# Designing a minibinder against an Acetobacter DUF551 protein

A methionine sits midway along a strand whose backbone is available for pairing, with tyrosines and charged residues close by. This is the binding site on our target, a DUF551 domain-containing protein from Acetobacter.

Target sequence: MTDPRIEALITAAQAEGLSFKHAISGDDDQTIAARILAAADAAAWRPLVKFPPPSNAVLIKSEQGGEKHYAVAKWDLKIDAWRNEDQMYSPRYFTQWQPLGGEIGA

Starting 70-residue binder: MKIKLKDLPAEERRRLERMLASLGLSEDDIESAVQREREVDKNKTDYLVTIRLKPKDRRTLKFHYLVEKQ

Computed backbone of the complex, before any changes:
Amino acid sequence: MTDPRIEALITAAQAEGLSFKHAISGDDDQTIAARILAAADAAAWRPLVKFPPPSNAVLIKSEQGGEKHYAVAKWDLKIDAWRNEDQMYSPRYFTQWQPLGGEIGA
Amino acid sequence: MKIKLKDLPAEERRRLERMLASLGLSEDDIESAVQREREVDKNKTDYLVTIRLKPKDRRTLKFHYLVEKQ
């Protein structure tokens, strides 16, 4: 199944007068699209220090030494940390978050 | 390796103490705390603390934090 963000990216680019046809003809079209999508995925991660999280559960990430760790957690204002039931994740370790799937682009 | 809460960085200890309080607990309710470490690169160490509560409460709390070398 095609990633629906590809169509959203193409639509947004077309609205701005840009086209992947110009940038992605021949053998490079999937490579260019995949590279753009990877850049978009990297940008979807919001640094906690710049973007306060909502009160609902979000996806959190720690990336240390090339290893990535993920969890689902809420920001708990009382403990000043990420929390999922009896697990706590330091904001110094899990520094990035994004909305859970299906809510992106709402 | 067994640790005491005083061995944690002050900010992380405060967070853990607040979490305990949110559960109606205090440091006195801890039976043991075991910390594992892994160097993630030369300037950073990843820690996982597993906290066992005293026998009346069978829950295990887990706490992940990072220390950066100056």
């Amino acid at each position: 199944m095609t990633d629906p963000r590809i169509e959203a990216l193409i639509t947004a680019a077309q609205a701005e007068g840009l086209s992947f046809k110009h940038a992605i003809s021949g053998d490079d079209d999937q490579t260019i699209a995949a590279r753009i999508l990877a850049a978009a995925d990297a940008a979807a991660w919001r640094p906690l220090v710049k973007f306060p999280p909502p009160s609902n559960a979000v996806l959190i990430k720690s990336e240390q030494g090339g290893e990535k760790h993920y969890a689902v957690a809420k920001w708990d204002l009382k403990i000043d940390a990420w929390r999922n039931e009896d697990q706590m994740y330091s904001p110094r370790y899990f520094t990035q978050w994004q909305p859970l799937g299906g809510e992106i682009g709402a | 390796m067994k640790i005491k809460l005083k061995d944690l960085p002050a900010e992380e200890r405060r967070r853990l103490e607040r979490m305990l309080a949110s559960l109606g607990l205090s440091e006195d309710d801890i039976e043991s705390a075991v910390q594992r470490e892994r160097e993630v690169d030369k300037n950073k160490t990843d820690y996982l603390v597993t906290i066992r509560l005293k026998p009346k409460d069978r829950r295990t709390l887990k706490f992940h934090y990072l220390v950066e070398k100056q």

The binder's third strand pairs with the target from Asp86 to Ser90, past that methionine, Met88. Its first helix lies across target Ile79, Asp80 and Arg83, while its other strands reach target Gln64, Glu67 and Tyr93.

All structures and effects on binding here come from computation, not experiment. Each variant is made from the incumbent, the best design so far, and compared with it. Mutations always refer to the binder.

## R18I + V40A

What happens when a helix arginine becomes isoleucine and a first-strand valine becomes alanine? The pair is predicted to diminish binding sharply. Arg18 lay against target Ile79 and Val40 against target Gln64. The variant has no reliable modelled pose, so neither mutation can be singled out, and both are dropped.

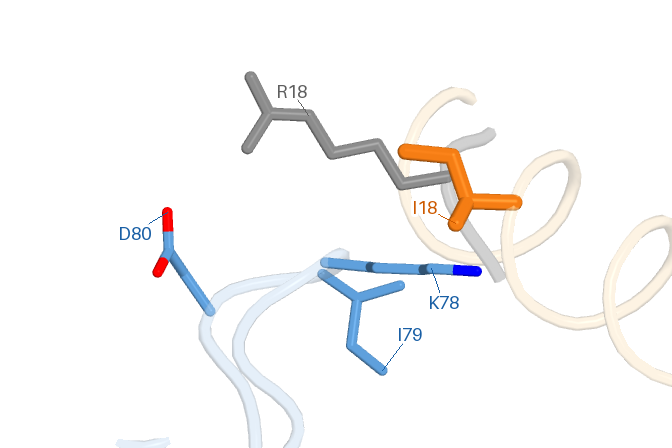
R18I near target Lys78, Ile79 and Asp80, with the old side chain gray, the new one orange and target residues blue. Throughout, dashed lines are the polar contacts of just the one model drawn; a bond that most other predictions lack is treated as absent in the text.

## K44F

How does phenylalanine fare in place of a second-strand lysine? It is computed to be unfavorable, and Lys44 stays. The lysine hydrogen-bonds to target Gln64, which a phenyl ring cannot do. That may be the cost, though the variant cannot be placed with confidence.

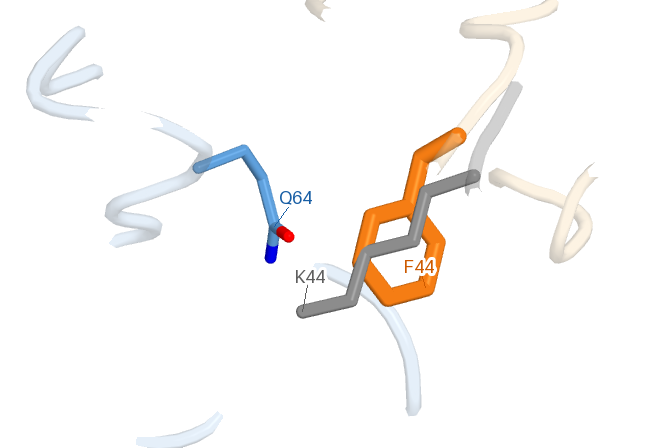
K44F beside target Gln64.

## F63Y

Does a hydroxyl on this third-strand ring matter? It is predicted to boost binding, and the variant becomes the incumbent. Phe63 touched target Met88 and Ser90, while Tyr63 also reaches target Tyr89. The broader coverage may outweigh the loss of binder Glu12's hydrogen bond to target Ser90.

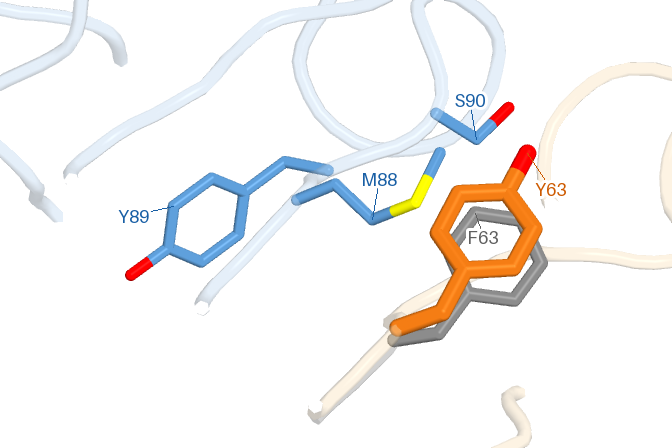
F63Y with target Met88, Tyr89 and Ser90.

## K62R

What about exchanging positive residues one step back along the strand? Predicted binding is essentially unchanged, so Lys62 remains. Both residues rest against target Gln87 and make backbone hydrogen bonds with target Asp86 and Met88, bonds that need no particular side chain.

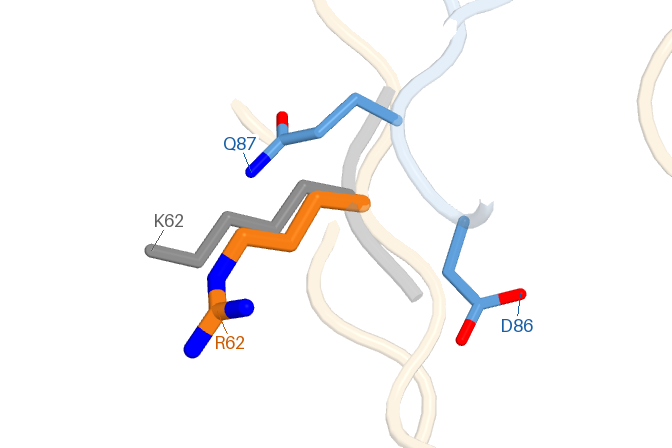
K62R near target Asp86 and Gln87.

## V40M + L66A

Suppose the first strand gains bulk while the third loses some? This variant is expected to be a weaker binder and is set aside. Met40 adds target His69 to its contact with target Gln64, but Ala66 keeps only target Tyr93, no longer reaching Gln64. Binder Arg38 also loses its salt bridge to target Glu67. Either mutation could be responsible.

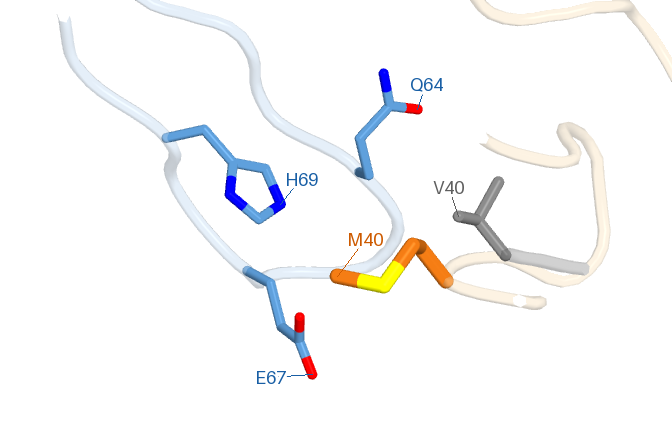
V40M with target Gln64, Glu67 and His69.

## M19R

What does arginine do in place of a helix methionine? The change is computed to be favorable and is carried forward. Met19 touched target Ile79, Arg83, Asp86 and Met88. Arg19 retains all but Asp86 and adds a hydrogen bond to the backbone of target Glu85. Its long stem plausibly stands in for methionine, while the new bond offsets the like charge of nearby Arg83.

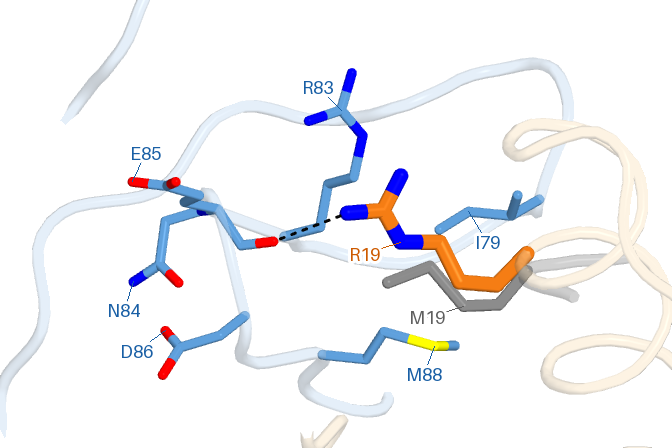
M19R among target Ile79, Arg83, Glu85, Asp86 and Met88.

## R15F + R18W

How do two aromatics compare with two helix arginines? Together they are predicted to diminish binding greatly, so the arginines stay. Phe15 touches target Asp80, Ala81 and Pro91, and Trp18 touches target Ile79 and Asp80. However, Arg15's salt bridge to Asp80 and its hydrogen bond to that residue's backbone are gone. Crowding an acid with rings while removing its partner is a likely cost, though neither mutation is tested alone.

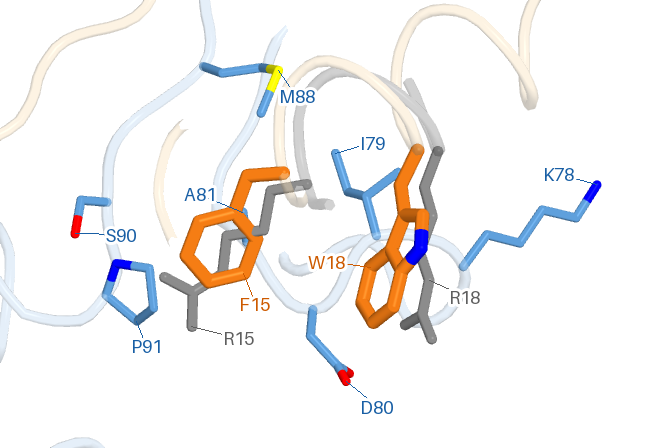
R15F + R18W around target Ile79, Asp80, Ala81 and Pro91.

## Y65E

What follows from trading a third-strand tyrosine for an acid? The computed effect is neutral, and the incumbent stands. Tyr65 only grazed target Ser90 and Tyr93, whereas Glu65 hydrogen-bonds to Ser90 and forms a salt bridge with target Arg92. Losses elsewhere may cancel these gains, including the links from binder Arg38 to target Glu67 and from binder Lys44 to target Gln64.

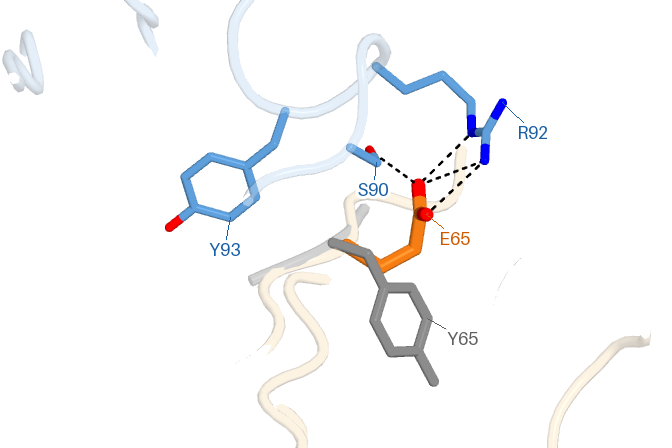
Y65E with target Ser90, Arg92 and Tyr93.

## R18K + L66E

What if the helix takes a lysine and the third strand a glutamate? The result is expected to be a much weaker binder and is discarded. Lys18 still meets target Ile79. Glu66 stays against target Tyr93 but swaps leucine's nonpolar contact with target Gln64 for a hydrogen bond, while binder Lys44 loses its own bond to Gln64. A charge may suit this spot poorly, though R18K could contribute.

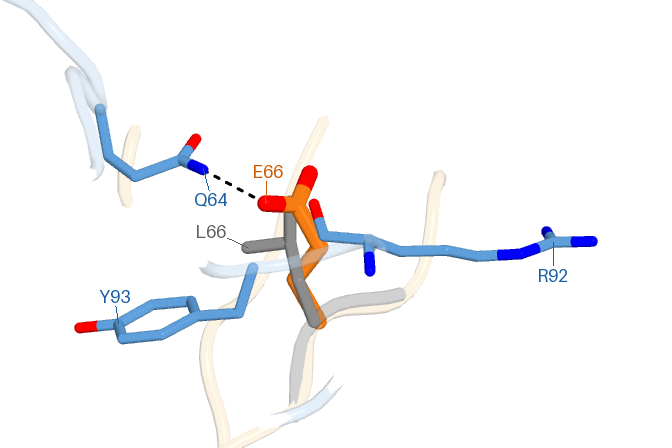
L66E near target Gln64, Arg92 and Tyr93.

## E12M

How does methionine compare with a glutamate early in the helix? It is computed to be strongly unfavorable, so Glu12 is retained. In the incumbent, this residue merely brushes target Ser90, and the variant yields no trustworthy pose. The contacts do not explain so large an effect.

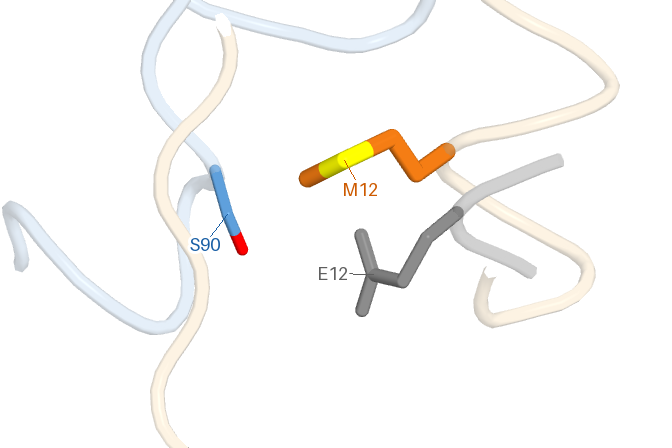
E12M near target Ser90, with the variant laid onto the earlier design's pose.

## L61S

What happens when a third-strand leucine shrinks to serine? The mutation is predicted to diminish binding severely and is not kept. Leu61 has only marginal contact with target Asp86, and the variant's pose is uncertain. Perhaps the leucine's nonpolar bulk supports the binder's pairing strand.

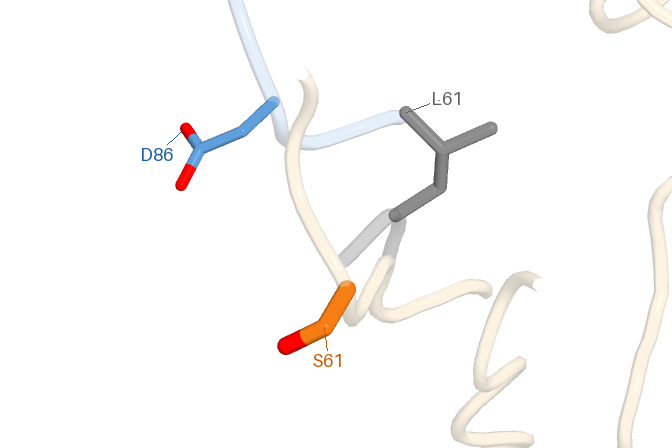
L61S near target Asp86, with the variant laid onto the earlier design's pose.

## L66F

And if the leucine farther along becomes phenylalanine? A weaker binder is expected, so Leu66 stays. The ring preserves contact with target Gln64 and Tyr93 and adds target Arg92, so the contacts alone do not explain the drop. Leucine's shape may simply fit better.

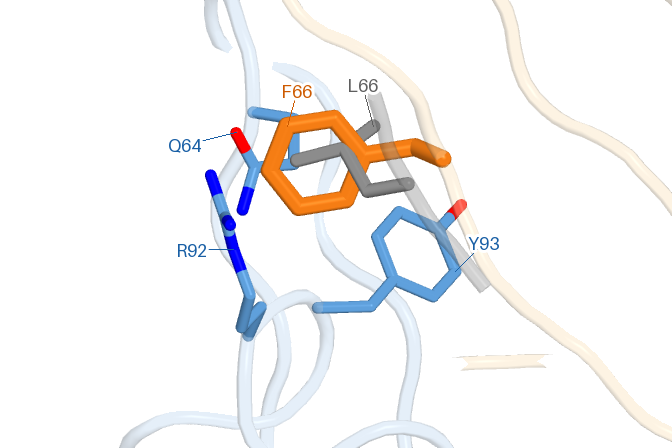
L66F with target Gln64, Arg92 and Tyr93.

## H64N + Y65V

What comes of making two neighboring strand residues smaller? The combination is computed to be highly unfavorable and is dropped. Binder Asn64 keeps the backbone pairing with target Met88 and Ser90 and the contact with target Tyr89, but loses histidine's hydrogen bond to target Gln87 and its contact with target Tyr93. Val65 just skims Ser90, and binder Lys44 and Leu66 both let go of target Gln64. Backbone pairing alone appears insufficient, although the two mutations are not separated.

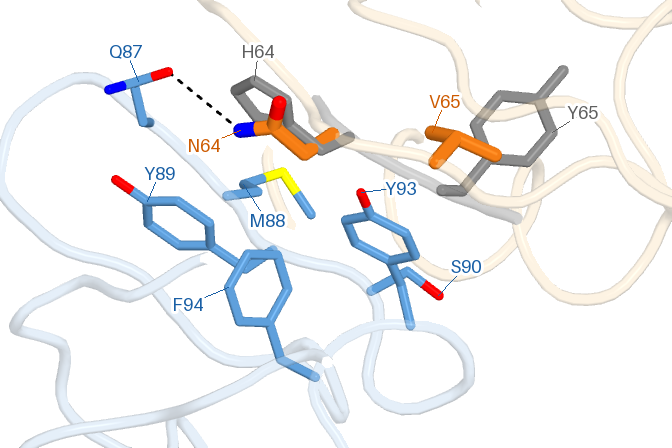
H64N + Y65V along target Gln87 to Ser90, Tyr93 and Phe94.

## S22Q + L25K

What do a glutamine in the helix and a lysine in the following loop bring? They are predicted to boost binding, and both join the incumbent. Ser22 had no lasting target contact, whereas the longer Gln22 hydrogen-bonds to target Asp76 and leans on target Ile79. Position 25 makes no consistent contact as either residue, and binder Leu61 now settles against target Asp86 and Met88. Gln22 offers the more visible explanation, but Lys25 may help indirectly.

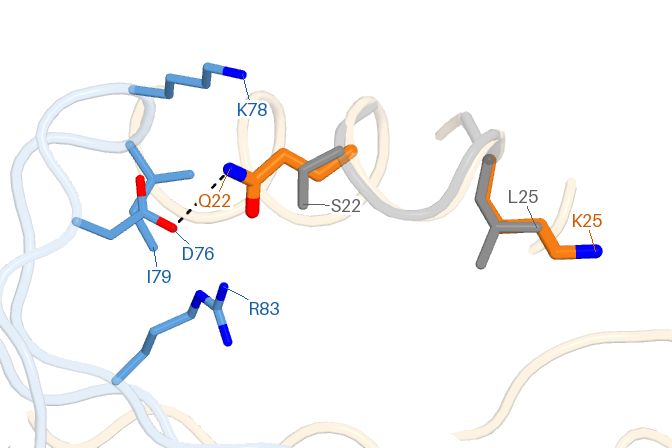
S22Q + L25K with target Asp76, Lys78, Ile79 and Arg83.

## E11D + K62R

Do two charge-preserving swaps, in the helix and third strand, make a difference? Predicted binding holds about level, and neither is adopted. Asp11 maintains glutamate's salt bridge to target Arg92, while Arg62 again keeps the backbone pairing and the contact with target Gln87.

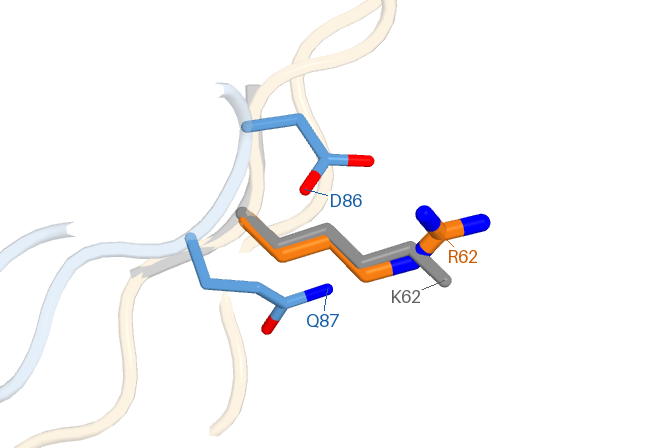
K62R beside target Asp86 and Gln87.

## L61N

How does asparagine, close to leucine in size, behave on the third strand? This variant is expected to be a far weaker binder, leaving Leu61 in place. The leucine now rests on target Asp86 and Met88, but Asn61 scarcely reaches Asp86. The salt bridges from binder Glu11 to target Arg92 and binder Arg38 to target Glu67 also disappear. Together with serine, this suggests that position 61 needs nonpolar character.

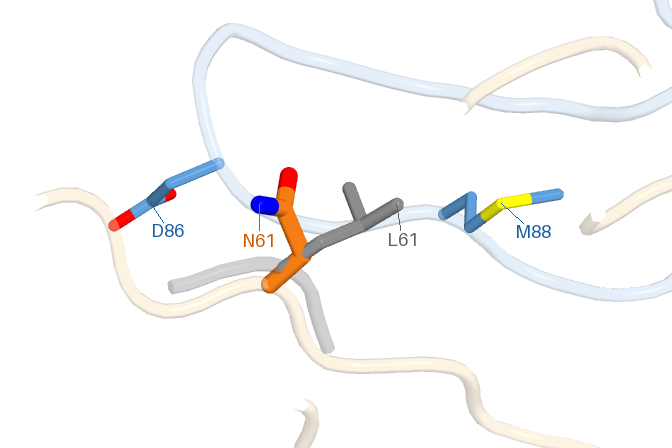
L61N near target Asp86 and Met88.

## Y65M

What about methionine for the third-strand tyrosine at position 65? It is computed to make little difference, so Tyr65 stays. Both side chains only graze target Ser90 and Tyr93, consistent with a tolerant position at the interface's margin.

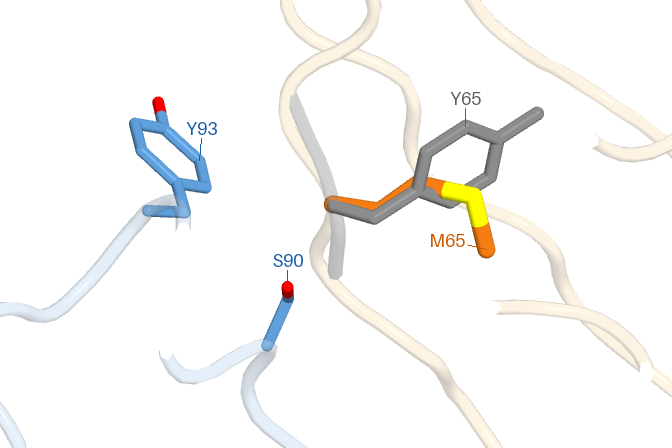
Y65M with target Ser90 and Tyr93.

## V40I + D46M

What happens when the first two strands both become more hydrophobic? A stronger binder is expected, and this variant takes over as incumbent. Ile40 keeps valine's contact with target Gln64. Met46 gives up aspartate's hydrogen bond to target Tyr93 but still lies against that residue. Better nonpolar coverage is a plausible reason, though the gain belongs to the pair.

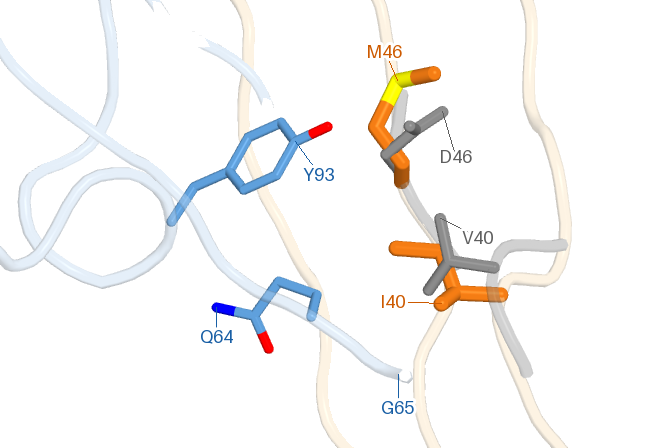
V40I + D46M with target Gln64, Gly65 and Tyr93.

## K62T

Does replacing the third-strand lysine with a short, uncharged threonine change matters? Binding is predicted to stay about the same, and Lys62 is kept. Thr62 preserves the backbone bonds to target Asp86 and Met88, and hydrogen-bonds to target Gln87 where lysine simply lay alongside it. The backbone seems to do most of the work here.

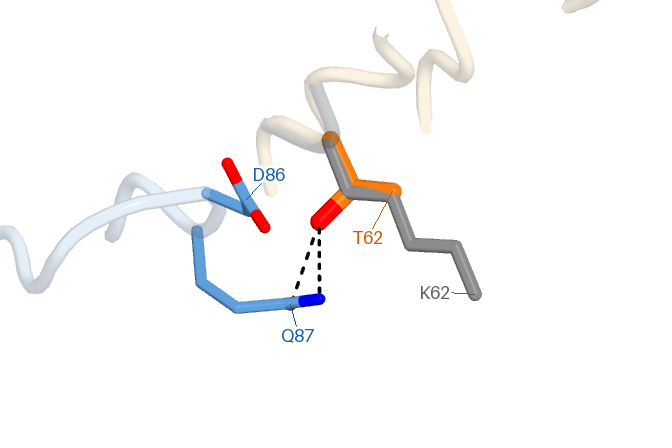
K62T near target Asp86 and Gln87.

## The final design

The best design carries M19R + S22Q + L25K + V40I + D46M + F63Y. It is expected to be a much stronger binder than the start, and its interface is modelled with confidence.

Final sequence: MKIKLKDLPAEERRRLERRLAQLGKSEDDIESAVQREREIDKNKTMYLVTIRLKPKDRRTLKYHYLVEKQ

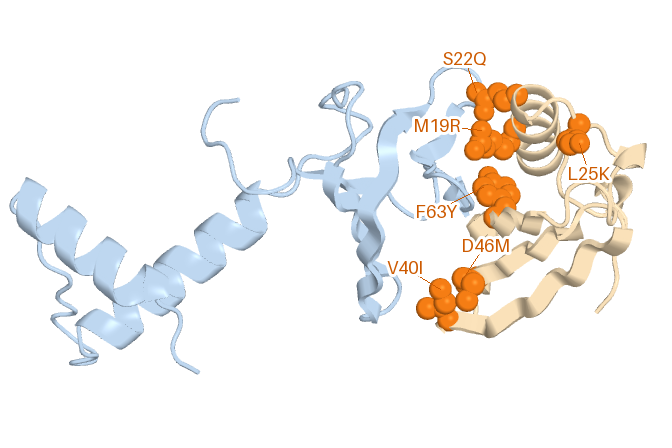
The final complex, with the target pale blue, the binder pale orange and side chains that differ from the start shown as orange spheres.

## What this target wants

The predictions favor a strand whose backbone, at binder positions 62 and 64, pairs with target Asp86, Met88 and Ser90. Around that pairing they favor nonpolar Leu61, Tyr63 over target Met88 and Tyr89, His64 reaching target Gln87 and Tyr93, and a medium-sized aliphatic Leu66. Position 62 tolerates arginine or threonine, and position 65 glutamate or methionine.

On the helix, they favor long side chains with polar tips: Arg15 for target Asp80, Arg19 for the target's Glu85 backbone, and Gln22, introduced with Lys25, for target Asp76. Arg18 and Gln22 cover target Ile79, and an acid at position 11 meets target Arg92.

On the other strands, the favored design sets Ile40 and Lys44 against target Gln64, Met46 against target Tyr93, and Arg38 opposite target Glu67.

The predictions argue against small polar residues at binder position 61, methionine at 12, phenylalanine at 44 or 66, and paired aromatics at 15 and 18. An added contact is no guarantee of better predicted binding, especially when it displaces an existing one.